# Exploring a nanobody interface with a transposase

The target is a transposase from Actinomycetes, possibly a single domain of it.

Target sequence: MPPRKRRSYTTEYKVEAAHRVIDTGRTIRAVADELGIDAAMLSTWVKAERRRVEAAASHGEEPLSAAERAELQALRRRVAEQDKDIQFLK

Starting nanobody, numbered sequentially along the chain: QVQLVESGGGLAKPGGSLRLSCVATGTPIFMATLGWYRQAPGKDRELVAEISLLGRTNYADSVKGRFTISRDDAKNAVYLQMSDLKSEDTAVYYCNIRELRYLSGYYGARNYWGQGTRVTVSS

The two are predicted to dock like this:
């Protein structure tokens, strides 16, 4: 039985996890084992992300590569740390 | 609207140098991966050089050591310094701005392209 405390995954985490499957072609089981999460749950996230990417493509949007996501996340973190007047994210 | 203005192309001799410039309006580039692509007649467009948000560069093998990409976020511009030019560098060169977006936990990219600047290398 999976632990209940894993019910609160961020959208960002779910998208990253799904893209480990989508971008590399690795199996859902292999990625789920690596991340320590339930394979059925990851399968749901992969399915949802594929649909979102398809819908976004009809409006001219492309998914980011893993490297692009990592850099954007790093830049966003740096901006948040440099903004002394806004502390909402803590 | 997003507009890209490329400049710096023209005729060069083998071994010569050119500097391509691309200035963007309508979107800031600091949230973008920037690139230069080229297309020779009858061939597919190919990546020449790219520079990421955090300044990491990637070059096609055919141009390594000869070309240098740089960015100036304050001027909203990306550059390609081309040195030791060869006849096989003859192509139309396109600026690419790949704007990276984050909204409500989702990531996406939108590409913008310049009209191209012609580079001809002939003896």
């Amino acid at each position: 039985m999976p632990p209940r405390k894993r019910r609160s995954y961020t959208t960002e985490y779910k998208v990253e996890a799904a893209h480990r499957v989508i971008d590399t072609g690795r199996t859902i089981r292999a990625v789920a084992d690596e991340l320590g999460i339930d394979a059925a749950m990851l399968s749901t996230w992969v399915k949802a992300e594929r649909r979102r990417v398809e819908a976004a493509a009809s409006h001219g949007e492309e998914p980011l590569s893993a490297a692009e996501r990592a850099e954007l996340q790093a830049l966003r973190r740096r901006v948040a740390e440099q903004d002394k007047d806004i502390q909402f994210l803590k | 609207q997003v507009q890209l203005v490329e400049s710096g192309g023209g005729l060069a001799k083998p071994g010569g140098s050119l500097r391509l410039s691309c200035v963007a309006t309508g979107t800031p580039i600091f949230m973008a991966t920037l690139g230069w692509y080229r297309q020779a007649p009858g061939k597919d467009r190919e990546l020449v050089a790219e520079i990421s948000l955090l300044g990491r560069t990637n070059y096609a093998d055919s141009v390594k050591g000869r070309f240098t990409i740089s960015r100036d976020d304050a001027k909203n511009a990306v550059y390609l310094q081309m040195s030791d030019l060869k006849s096989e560098d003859t192509a139309v060169y396109y600026c690419n701005i790949r704007e990276l977006r984050y909204l409500s936990g989702y990531y996406g990219a939108r590409n913008y392209w310049g009209q191209g600047t012609r580079v001809t290398v002939s003896s």

All structures and binding effects here are computed rather than measured, and may be mistaken.

## Round 1: S52->N

What happens to binding when the nanobody carries S52->N in CDR2? It probably stays level, so the starting design remains the parent, the best design so far.

Serine hydrogen-bonds to E71 on a target helix. Asparagine keeps that bond and adds packing, but E71 loses its backbone hydrogen bond from binder L53 and its salt bridge with binder R56. The gain and losses may cancel.

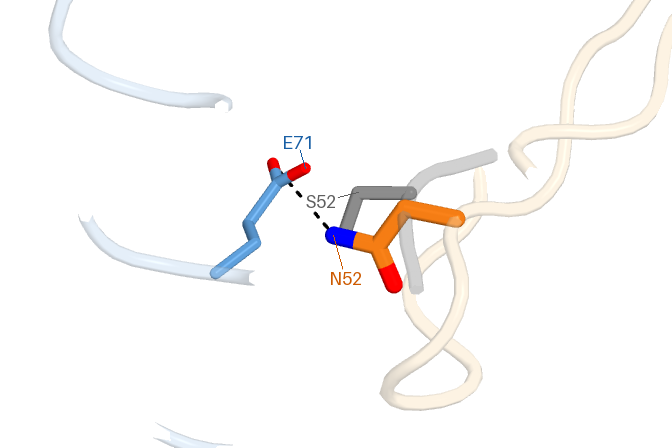
S52->N beside target E71, with the old side chain gray, the new one orange and the target blue. Each close-up shows one of several predicted models, with close polar atoms joined by dashes; the text follows the consensus of the predictions, so the two can differ.

## Round 2: Y107->W

Is Y107->W in CDR3 worth pursuing? Yes, it is predicted to bind far better, and it becomes the parent.

Tyrosine hydrogen-bonds to target E12 and Q73, and through its backbone to R52, while resting against L64, R69, L72 and Q73. Tryptophan keeps only the packing on L64 and L72. Its larger, more hydrophobic ring may suit these leucines, though the contacts alone do not explain so large a gain.

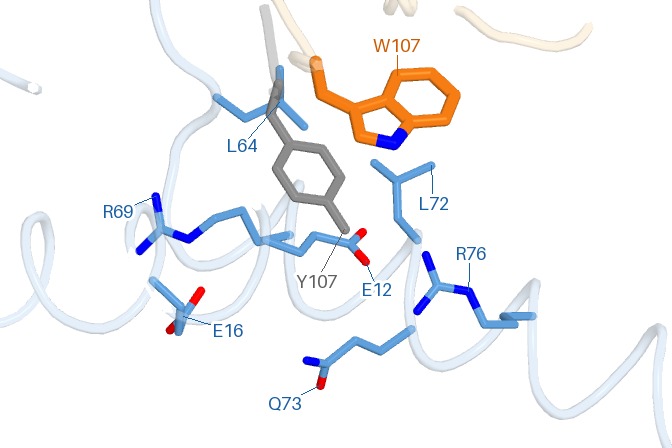
Y107->W among target E12, L64, R69, L72 and Q73.

## Round 3: R98->S

True or false: relative to the parent, R98->S in CDR3 would favor binding? False; predicted binding is far worse, and R98 stays.

Arginine forms salt bridges with target E62 and E68, packs against E68 and hydrogen-bonds to the P63 backbone. The serine variant cannot be placed reliably on the target. A short, neutral side chain presumably lacks the reach and charge for this acidic patch.

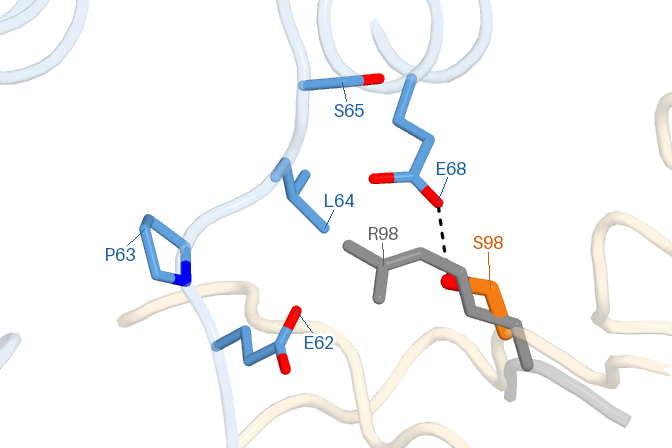
R98->S with target E62, P63 and E68.

## Round 4: L53->I

Where does the CDR2 variant L53->I land relative to the parent? On par in predicted binding, so it is not kept.

In the parent, leucine only grazes target E71. With isoleucine, the backbones of binder residues 53 and 54 hydrogen-bond to E71, and binder M31 meets target L75. These similar hydrophobic side chains seem interchangeable, despite the added contacts.

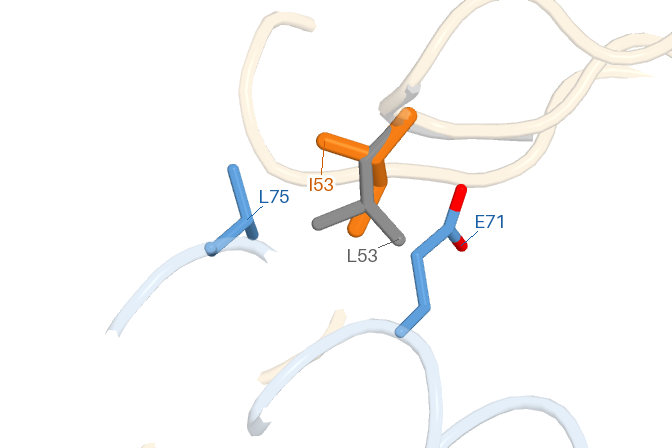
L53->I near target E71 and L75.

## Round 5: R110->H

How does binding respond to R110->H in CDR3? It probably deteriorates, and the parent stands.

Arginine hydrogen-bonds to the backbone of target H59 and forms a salt bridge with E61. Histidine instead hydrogen-bonds to E61 and the G60 backbone. Being shorter and mostly neutral, it likely gives up useful charge attraction to this target loop.

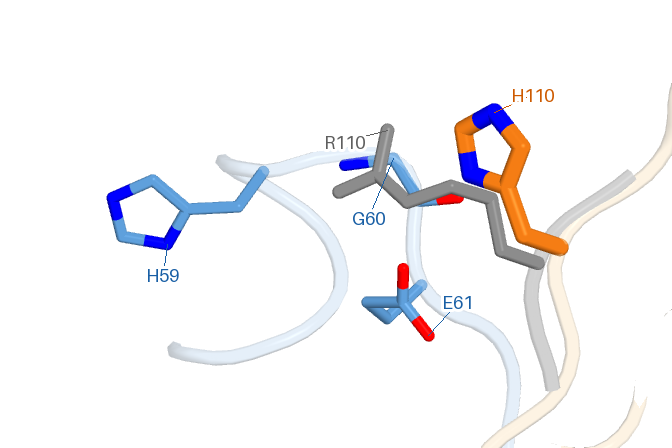
R110->H beside target H59, G60 and E61.

## Round 6: Y106->W

Is the CDR3 replacement Y106->W worth keeping? No, it is expected to bind far worse.

Both rings lie against target T11, V15 and R52, so the contacts do not explain the drop. The bulkier tryptophan may fit this helical surface less comfortably.

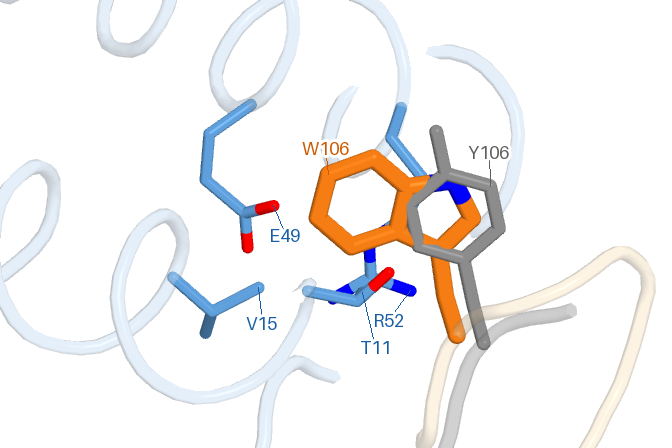
Y106->W with target T11, V15, E49 and R52.

## Round 7: A109->W

True or false: A109->W in CDR3 would help binding? False; the prediction strongly disfavors it, and alanine stays.

Alanine makes a backbone-to-backbone hydrogen bond with target E62. No dependable bound arrangement emerges with tryptophan. Where the main chains approach so closely, a large ring may have no room.

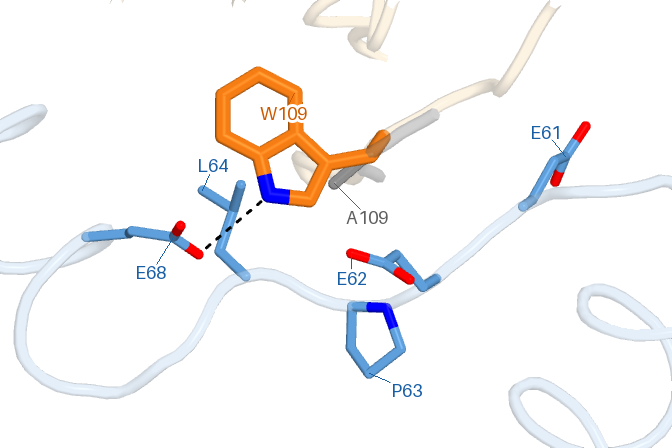
A109->W near target E61, E62, P63, L64 and E68.

## Round 8: S52->K

Where does S52->K in CDR2 stand against the parent? About level in modelled binding, so serine remains.

Lysine trades serine's hydrogen bond to target E71 for packing against the same residue. No salt bridge appears despite the opposite charges. Together with the asparagine result, this suggests a tolerant position.

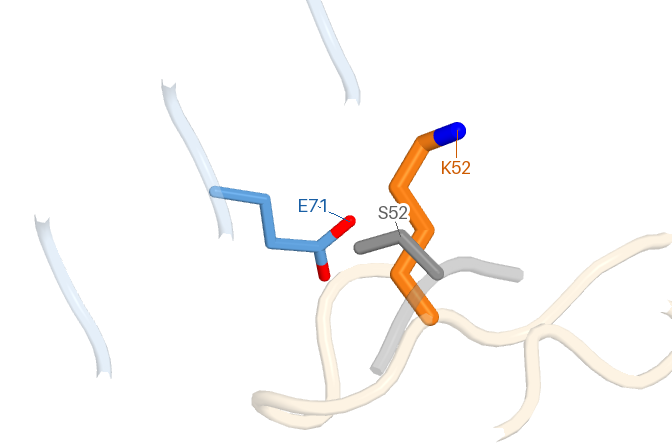
S52->K beside target E71.

## Round 9: Y106->D

What happens to binding with Y106->D in CDR3? It probably deteriorates sharply, and the replacement is dropped.

Tyrosine covers target T11, V15 and R52, whereas the aspartate variant yields no trustworthy model of the complex. An acid might seem a natural partner for the target's arginine, but the ring's broad packing surface apparently matters more.

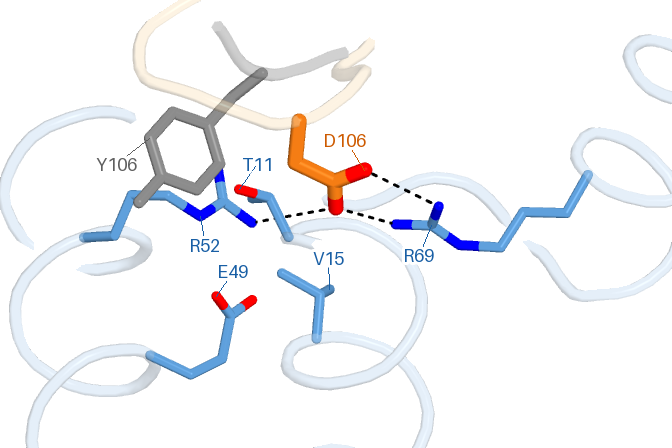
Y106->D among target T11, V15, E49, R52 and R69.

## Round 10: R101->N

Is R101->N in CDR3 worth pursuing? No, its computed binding is far worse.

Arginine forms a salt bridge with target E61, which the shorter, uncharged asparagine hardly reaches. As at binder position 110, a long, positive side chain appears to suit this glutamate.

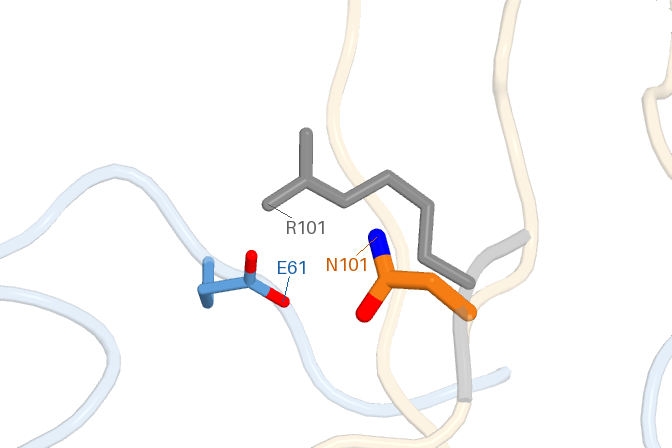
R101->N beside target E61.

## Round 11: G105->S

True or false: G105->S in CDR3 would strengthen binding? False; it is predicted to weaken it greatly, so glycine stays.

Both residues merely brush target T11, leaving the result unexplained by contacts. Glycine can adopt backbone angles that are costly for other residues, and the loop may depend on that freedom.

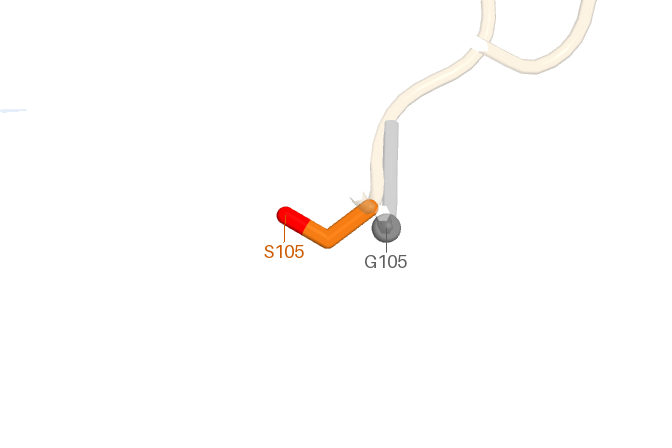
G105->S, with no target residue close enough to be drawn.

## Round 12: Y106->L

Where does Y106->L in CDR3 land relative to the parent? Far below it in predicted binding, and it is set aside.

Leucine still touches target R52 but loses T11 and V15, and new packing between binder M31 and target L75 does not compensate. Given the tryptophan and aspartate results, this site seems to need tyrosine's particular size and shape.

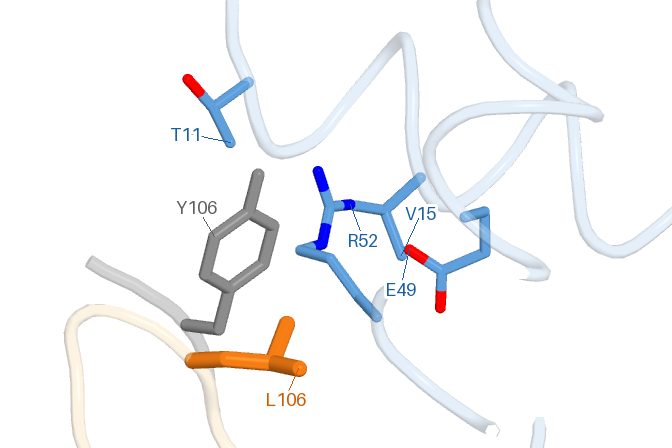
Y106->L with target T11, V15, E49 and R52.

## Round 13: R98->N

What does R98->N in CDR3 do to binding? It probably weakens it severely, so the parent is unchanged.

Arginine ties together target E62, P63 and E68; with asparagine, the binder's placement is too uncertain to read contacts. This echoes serine and suggests that polarity cannot substitute for length and positive charge.

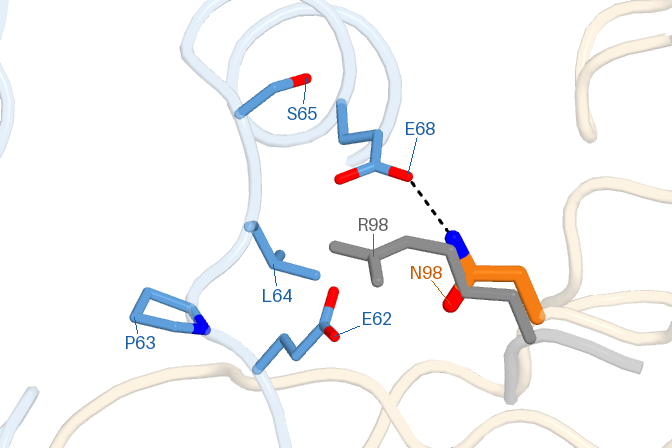
R98->N near target E62, P63 and E68.

## Round 14: L54->H

Is L54->H in CDR2 worth carrying forward? No, it is modelled to bind far worse.

Leucine rests on target E71 and L75. Histidine keeps both, adds A74, and hydrogen-bonds to target R78 and the E71 backbone. Binder M31 also reaches L75, but binder R98 loses its bond to the target's P63 backbone. That loss, or the cost of burying a polar ring, may outweigh the additions.

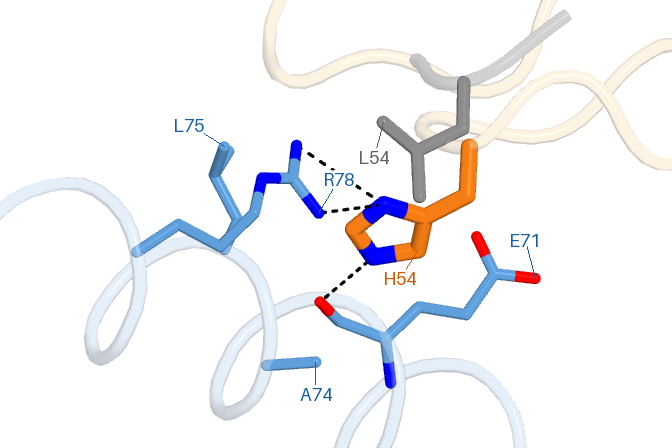
L54->H among target E71, A74, L75 and R78.

## Round 15: A109->R

True or false: A109->R in CDR3 would favor binding? False; expected binding falls steeply, and alanine is retained.

Arginine preserves the backbone bond to target E62 and adds packing and salt bridges with E62 and E68. Binder N111 gains a hydrogen bond to E62, and binder M31 contacts target L75. However, binder R98 loses its E62 salt bridge, P63 bond and E68 packing. The newcomer seems to displace R98, which fits the crowding suspected with tryptophan.

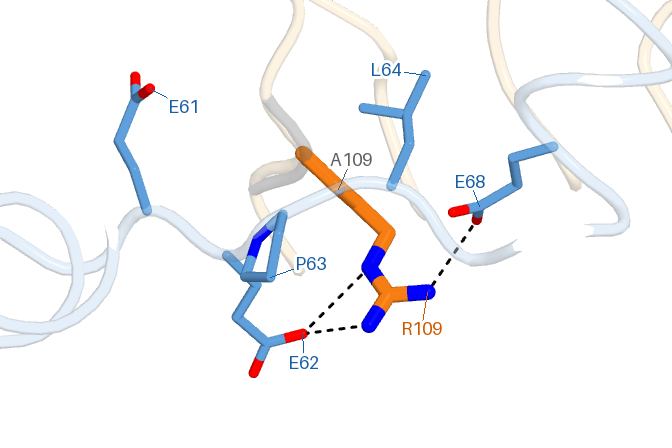
A109->R with target E62, P63 and E68.

## Round 16: G108->Y

Where does G108->Y in CDR3 land relative to the parent? Above it in predicted binding, and it becomes the parent.

Glycine scarcely contacts target E61, E62 and L64. Tyrosine hydrogen-bonds to target R52 and packs against R52, A56 and E61. It plausibly fills unused space while leaving the neighboring CDR3 contacts intact.

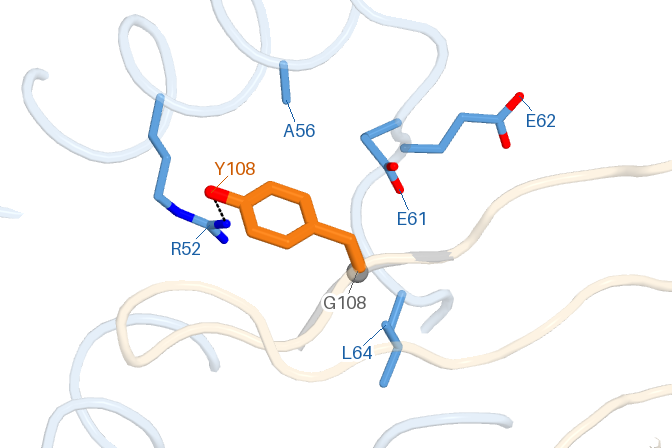
G108->Y among target R52, A56, E61, E62 and L64.

## What this target wants

The best design overall carries Y107->W/G108->Y. It is predicted to bind far better than the start, with moderate confidence in the modelled interface.

Final sequence: QVQLVESGGGLAKPGGSLRLSCVATGTPIFMATLGWYRQAPGKDRELVAEISLLGRTNYADSVKGRFTISRDDAKNAVYLQMSDLKSEDTAVYYCNIRELRYLSGYWYARNYWGQGTRVTVSS

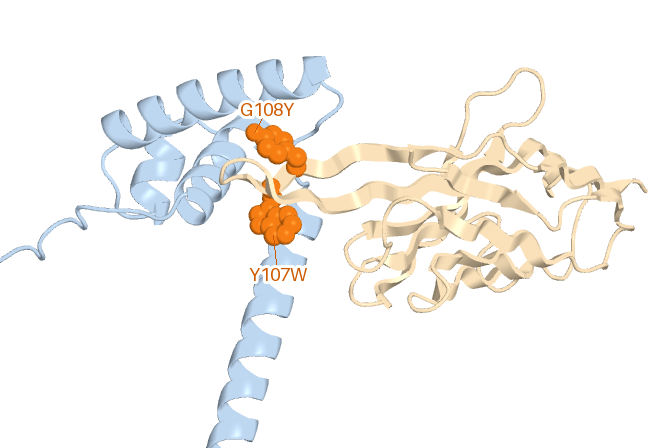
The final complex, with the target pale blue, the binder pale orange and the Y107->W/G108->Y side chains as orange spheres.

The predictions favor an interface carried by CDR3. Long, positive side chains suit the target's acidic stretch: binder R98 pairs with target E62 and E68, and binder R101 and R110 with target E61. Aromatic rings supply packing, with binder Y106 on target T11, V15 and R52, binder W107 on target L64 and L72, and binder Y108 on target R52, A56 and E61.

They also favor keeping the binder's G105 and A109 small and its L54 hydrophobic, while binder positions 52 and 53 tolerate the replacements tried. They disfavor shortening or neutralizing the CDR3 arginines, exchanging Y106, and adding contacts at the expense of R98.